# Nanobody substitutions against SdhE

The target was the FAD assembly factor SdhE from Acetobacter.

Target sequence: MQDNFTASSPSSSSSASGVAEDNLAARRRRLKFRANHRGTFETDILIGGFVEANADTMTAEELTDMENILEMPDPELTDWLFGRLPLPEEKATPMLRRMVEDSRIRRGG

Starting nanobody, numbered sequentially like the target: QVQLVESGGGLVQAGGSLRLSCAASGNIPRKYIIGWYRQTPGSQRELVATILAFDGNYAGNTNYVDSVKGRFTISGDNAKNTVYLQMSSLKPEDTAVYYCNLLFKSSYTGRLEEYWGQGTQVTVSS

The two are predicted to dock like this:
């Protein structure tokens, strides 16, 4: 009964997890593109480099966090990532803290 | 692939000046950031200043932490692949090991890569 009426409609059985992973893959590709095309030299290096290394393992929640970070002004982001200014509590998100901490750990190496 | 060698450190009295050099060699990328960092015992390295480089030109944006603005100047010599930190009006709290860092995005992988020098000691006596 079900599938005869919907020859052009997708059958719904068990495709949902594949679609969700395809959506995450698309989000990761868009994130990489956005991070690498911010238009300033410093942000292409700092933010593009971080996203390229980490996007493939970000969860959906982490991707949302990173997408929101990319809406912040580049001068503020670079000041925090270089440690020129401390990261303000009202701006801090889990992903932003992770980016800043990643930069701090590399300085030890 | 890239090697960085710092030089120019030493002992100087408060109010004095020093000029640090960071000489880069090897397969130097087209676009990169040179940063000077400093470290005291028991602390993490702290940023001092940055300069952008593109195609061998150091005419890029310079930035400084507040504690050194007006006293330190970062600059570059394209012909020598060398970046300088001119340090003036030195204070005892400027005493540290100073490190040069080269940071770039690999054109091959798109990922962040960096190199560090071995460091040069600056000691400012009161």
């Amino acid at each position: 009964m079900q599938d005869n009426f919907t020859a052009s409609s997708p059958s719904s059985s068990s495709s949902a997890s594949g679609v969700a992973e395809d959506n995450l893959a698309a989000r990761r590709r868009r994130l990489k593109f956005r991070a690498n095309h911010r238009g300033t030299f410093e942000t292409d290096i700092l933010i593009g480099g971080f996203v390229e290394a980490n996007a493939d393992t970000m969860t959906a929640e982490e991707l949302t966090d990173m997408e929101n970070i990319l809406e912040m002004p580049d001068p503020e982001l670079t000041d925090w990532l270089f440690g020129r200014l401390p990261l303000p509590e009202e701006k801090a998100t889990p992903m932003l803290r992770r980016m800043v901490e990643d930069s701090r750990i590399r300085r030890g190496g | 692939q890239v090697q960085l060698v710092e030089s120019g450190g030493g002992l100087v009295q408060a109010g004095g000046s020093l000029r640090l050099s960071c000489a880069a060699s090897g397969n130097i990328p087209r676009k990169y950031i040179i940063g000077w960092y400093r470290q005291t015992p028991g602390s993490q390295r702290e940023l001092v200043a940055t300069i952008l480089a593109f195609d061998g030109n150091y005419a890029g944006n310079t930035n400084y932490v507040d504690s050194v603005k007006g006293r330190f100047t970062i600059s570059g010599d394209n012909a020598k692949n060398t970046v300088y930190l001119q340090m003036s009006s030195l204070k005892p709290e400027d005493t540290a090991v100073y490190y040069c860092n080269l940071l770039f995005k690999s054109s091959y992988t798109g990922r962040l890569e960096e190199y560090w020098g071995q460091g040069t000691q600056v000691t400012v006596s009161s």

All structures and binding effects described here were computed, not measured.

## 1. Positions 31 and 33

When K to Y at position 31 and I to F at position 33 were introduced into the starting nanobody, predicted binding declined. In CDR1, K31 had formed a salt bridge with target D44, and I33 had rested against target E42, I45 and F82. The variant could not be placed reliably. Lost charge or added bulk could have been responsible.

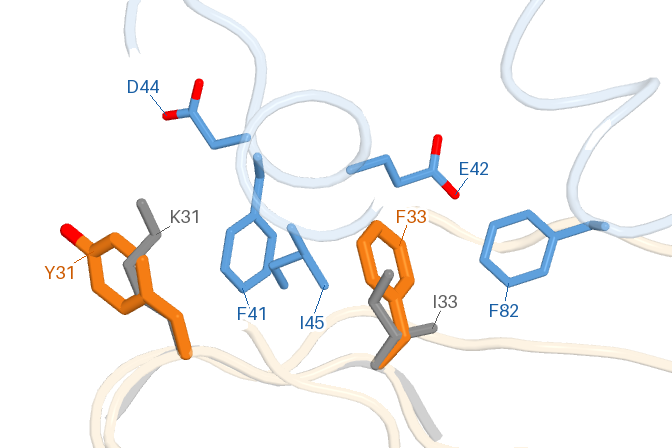
Substitutions at 31 and 33 overlaid on the earlier pose near target F41, D44 and F82, with old side chains gray, new ones orange and target residues blue. Here and below, any dashes link polar atoms that lie close in one sampled model; a bond that most other predictions lack is treated as absent in the text.

## 2. Position 105

After K to I at position 105, the binder was predicted to hold the target more loosely than the working design, still the starting sequence. This CDR3 lysine had hydrogen-bonded to target N36 and lain against I45. Isoleucine's side chain cannot make that bond, which may explain why no dependable pose emerged.

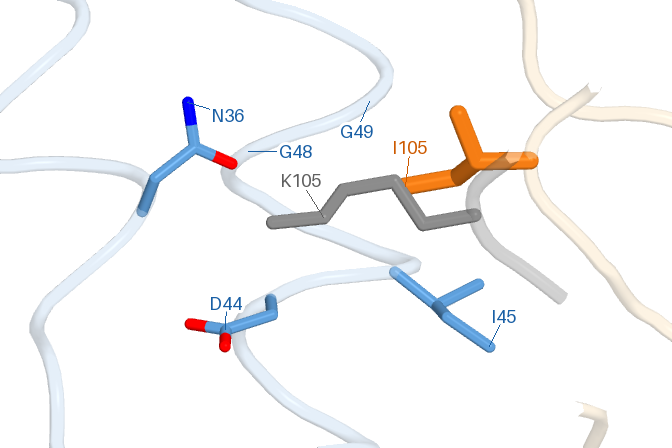
K to I at position 105, near target N36 and I45.

## 3. Positions 32 and 112

Under Y to F at position 32 and L to F at position 112, modelled binding was worse. Binder Y32 had only grazed the target, whereas L112 in CDR3 had nestled against target I45, G49 and R106. The new pose was uncertain, and crowding by the ring at 112 was only one possible cause.

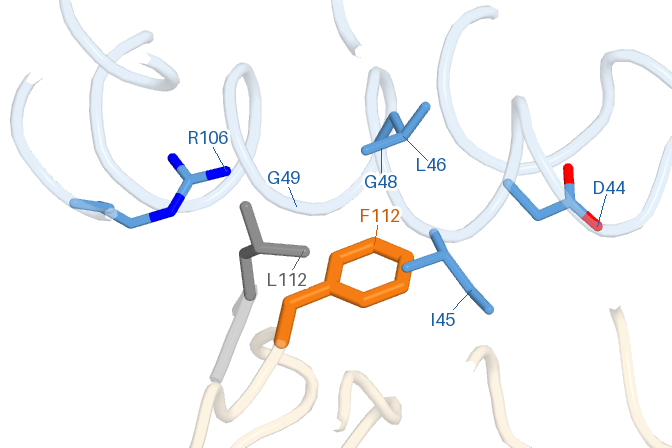
L to F at position 112, overlaid on the earlier pose near target I45, G49 and R106.

## 4. Positions 33 and 112

Substituting I to R at position 33 and L to E at position 112 appeared to impair predicted binding. No trustworthy complex resulted. Both substitutions put charge where hydrophobic side chains had met target I45, and burying either charge could have been costly.

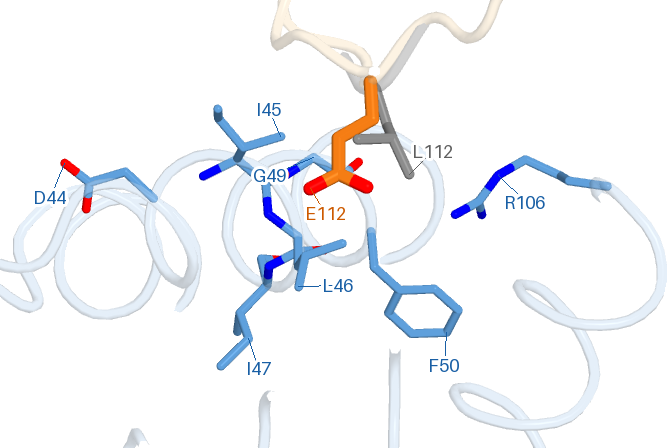
L to E at position 112, overlaid on the earlier pose near target I45, L46 and R106.

## 5. Positions 33 and 50

With I to P at position 33 and T to V at position 50, the computed grip was worse. T50 in CDR2 had touched target F82 and hydrogen-bonded to R84. Valine lacks its hydroxyl, and proline can distort a strand, so either might have left the pose unresolved.

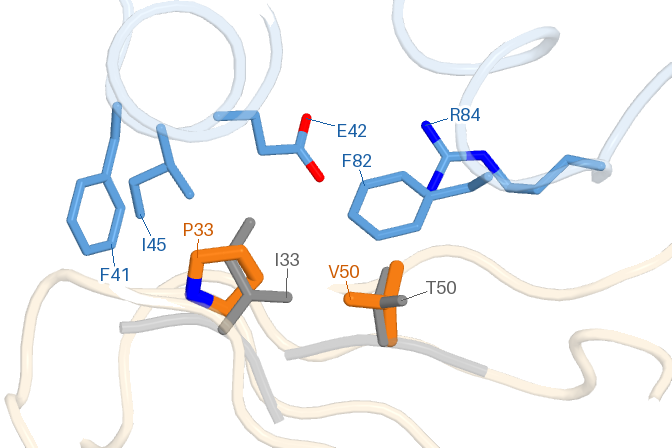
Substitutions at 33 and 50, overlaid on the earlier pose near target I45, F82 and R84.

## 6. Position 33

When I to V at position 33 was introduced, predicted binding held steady. The shorter side chain lost target E42 and I45 but kept F82, suggesting that this hydrophobic contact was sufficient. The working design retained isoleucine.

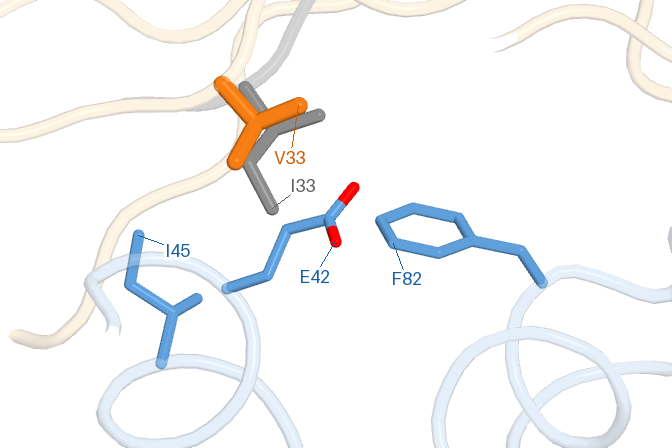
I to V at position 33, near target E42, I45 and F82.

## 7. Positions 31 and 50

After K to R at position 31 and T to S at position 50, the modelled hold was looser. The substitutions preserved the charge that had faced target D44 and the hydroxyl that had faced R84, yet the binder's placement became unreliable. Shape may have mattered at one or both positions.

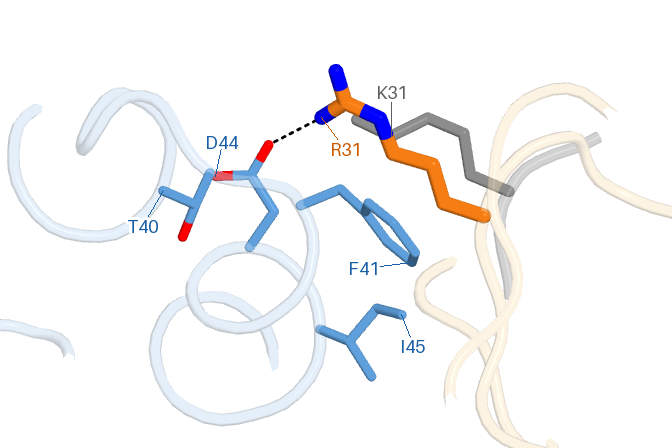
K to R at position 31, near target F41 and D44.

## 8. Position 33

Under I to T at position 33, predicted binding was worse, and no convincing pose was found. Threonine is about the size of the tolerated valine, so the likely problem was its polar hydroxyl beside target F82.

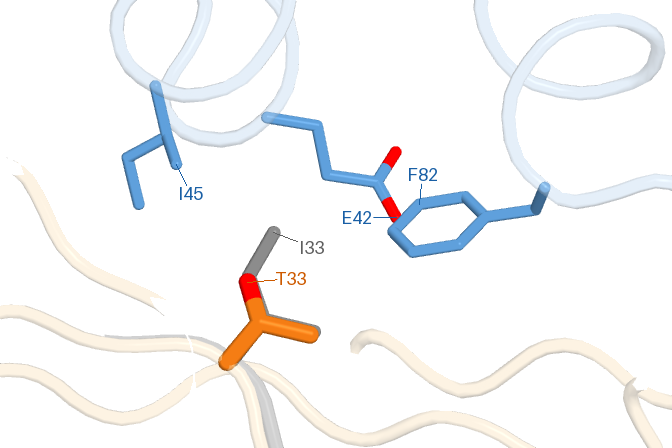
I to T at position 33, overlaid on the earlier pose near target E42, I45 and F82.

## 9. Positions 33 and 54

Substituting I to Y at position 33 and F to Y at position 54 appeared to weaken computed binding. F54 in CDR2 had only brushed target F41, making bulk at the more enclosed position 33 the likelier cause. The pose was too doubtful to confirm this.

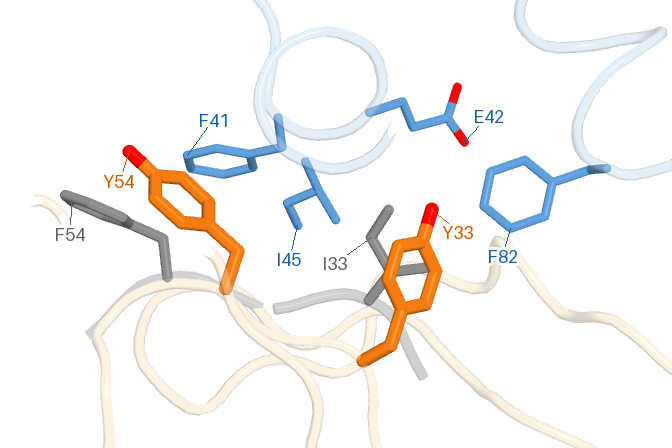
Tyrosines at 33 and 54, near target F41, I45 and F82.

## 10. Positions 111 and 112

With R to G at position 111 and L to I at position 112, the binder was predicted to grip better. R111 had leaned on target E52 and A53, while glycine merely skimmed G49 and E52. I112 kept target G49 and R106 and exchanged I45 for L46. A freer loop or a better hydrophobic fit could have helped. Both substitutions entered the working design.

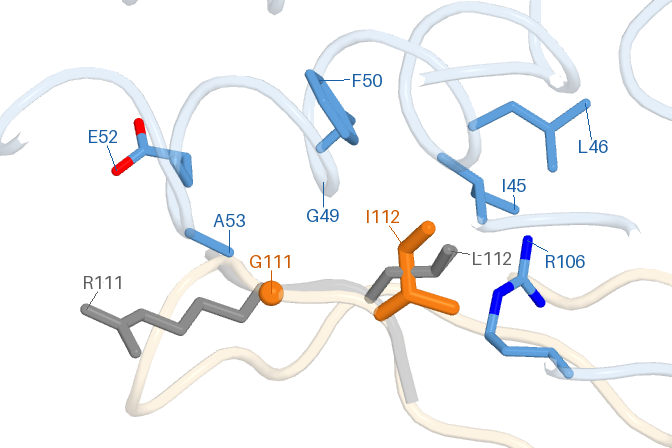
Substitutions at 111 and 112, near target L46, G49, E52 and R106.

## 11. Position 52

When L to D at position 52 was introduced into the working design, predicted binding improved greatly. This CDR2 residue kept target F41 but lost E42. Elsewhere, binder I112 gained target I45 and F50, while binder W116 lost R107. The binder may have settled differently, but the local contacts did not explain the gain. D52 was carried forward.

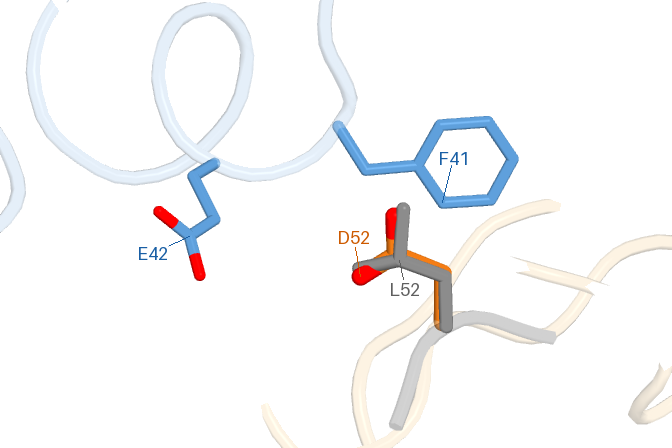
L to D at position 52, near target F41 and E42.

## 12. Positions 33 and 50

After I to F at position 33 and T to I at position 50, the predicted hold was far looser than the working design's. Both original residues had contacted target F82, with I33 also meeting F41, E42 and I45. Enlarging them may have overfilled that space, although the variant gave no reliable pose.

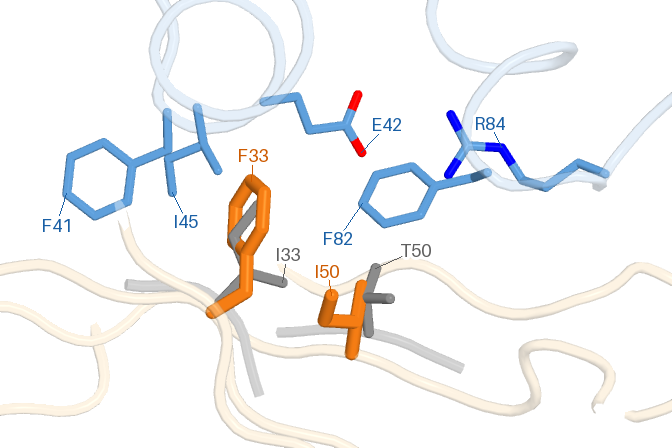
Substitutions at 33 and 50, near target F41, I45 and F82.

## 13. Positions 33 and 53

Under I to R at position 33 and A to S at position 53, modelled binding was far worse. The binder adopted a different pose, in which its R33 touched target F33 and formed a salt bridge with target E52. Position 53 lost its faint contact with target F41. The new bridge apparently did not compensate for leaving the I45 and F82 patch.

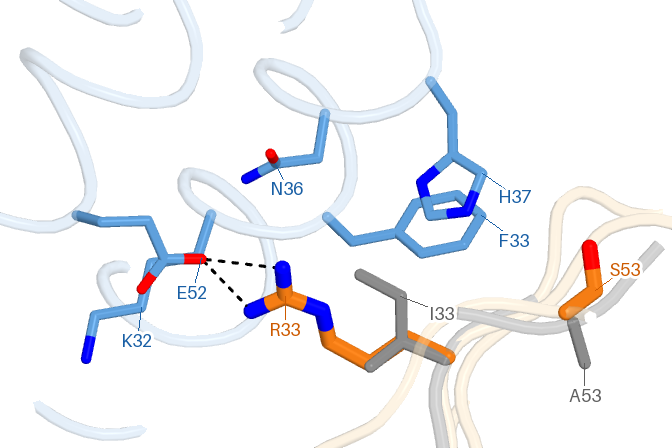
Substitutions at 33 and 53, with the old binder overlaid on the new pose near target F33 and E52.

## 14. Positions 56 and 112

Substituting G to N at position 56 and I to V at position 112 appeared to impair predicted binding. Position 56 in CDR2 made no lasting target contact in either form. V112 kept target I45, G49 and R106 but lost L46 and F50. Shorter reach was a plausible cause, though an effect on CDR2's shape remained possible.

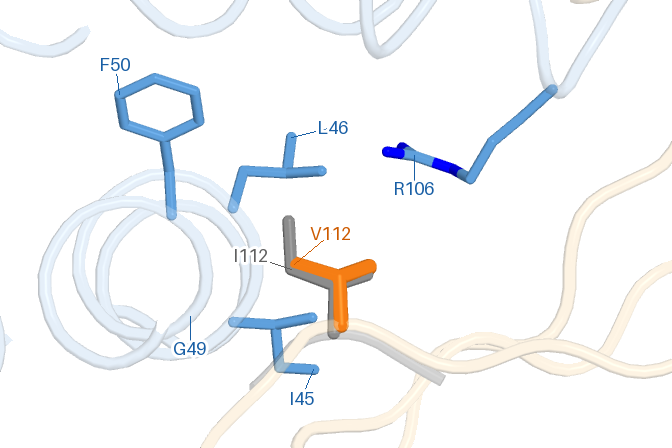
I to V at position 112, near target I45, L46 and F50.

## 15. Position 110

With G to L at position 110, the computed grip was about the same. This CDR3 glycine had skirted target G48, G49 and E52, and leucine rested against E52 alone. A hydrophobic group probably gained little beside that charged residue, and the working design kept glycine.

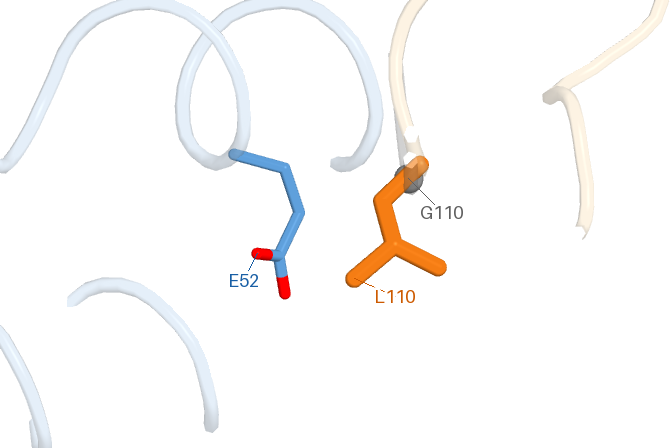
G to L at position 110, near target E52.

## 16. Positions 54 and 114

When F to T at position 54 and E to D at position 114 were introduced, predicted binding improved. Position 54, which by then lay against target F41, now only brushed it. D114 in CDR3 kept glutamate's contact with target R106, and framework W116 regained target R107. The contacts did not show which substitution helped, and both were kept.

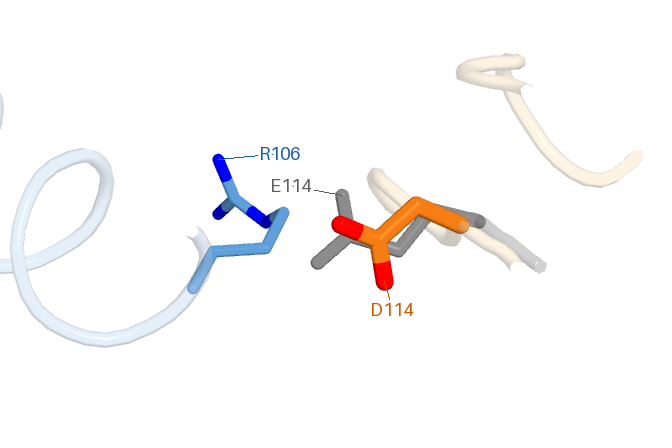
E to D at position 114, beside target R106.

## The resulting design and the target's preferences

The best design carried D52, T54, G111, I112 and D114. It had a confidently modelled interface and was predicted to bind far better than the starting nanobody.

Final sequence: QVQLVESGGGLVQAGGSLRLSCAASGNIPRKYIIGWYRQTPGSQRELVATIDATDGNYAGNTNYVDSVKGRFTISGDNAKNTVYLQMSSLKPEDTAVYYCNLLFKSSYTGGIEDYWGQGTQVTVSS

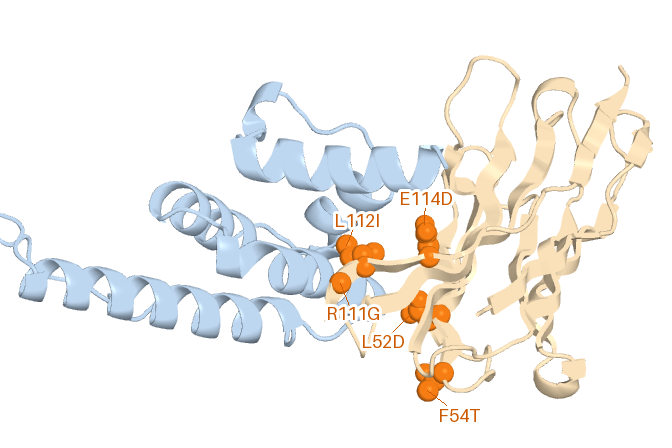
The final complex, with the target pale blue, the binder pale orange and substituted side chains as orange spheres.

The predictions favored aliphatic side chains over target I45, L46, F50 and F82, supplied by binder I33, L103 and I112. Position 33 tolerated valine, while isoleucine at 112 reached furthest across this patch. Around it, they favored keeping K105 against target N36, K31 against D44 and T50 against F82, with aspartate at 52 beside F41. T54, G111 and D114 helped only as members of tested pairs. Framework contacts with target R84, R104 and R107 were present in the final design but were not tested by substitution.

The predictions argued against threonine at 33 and isoleucine at 105. Variants with aromatic or charged residues at 33 or 112, or proline at 33, also fared worse, though each carried a second substitution.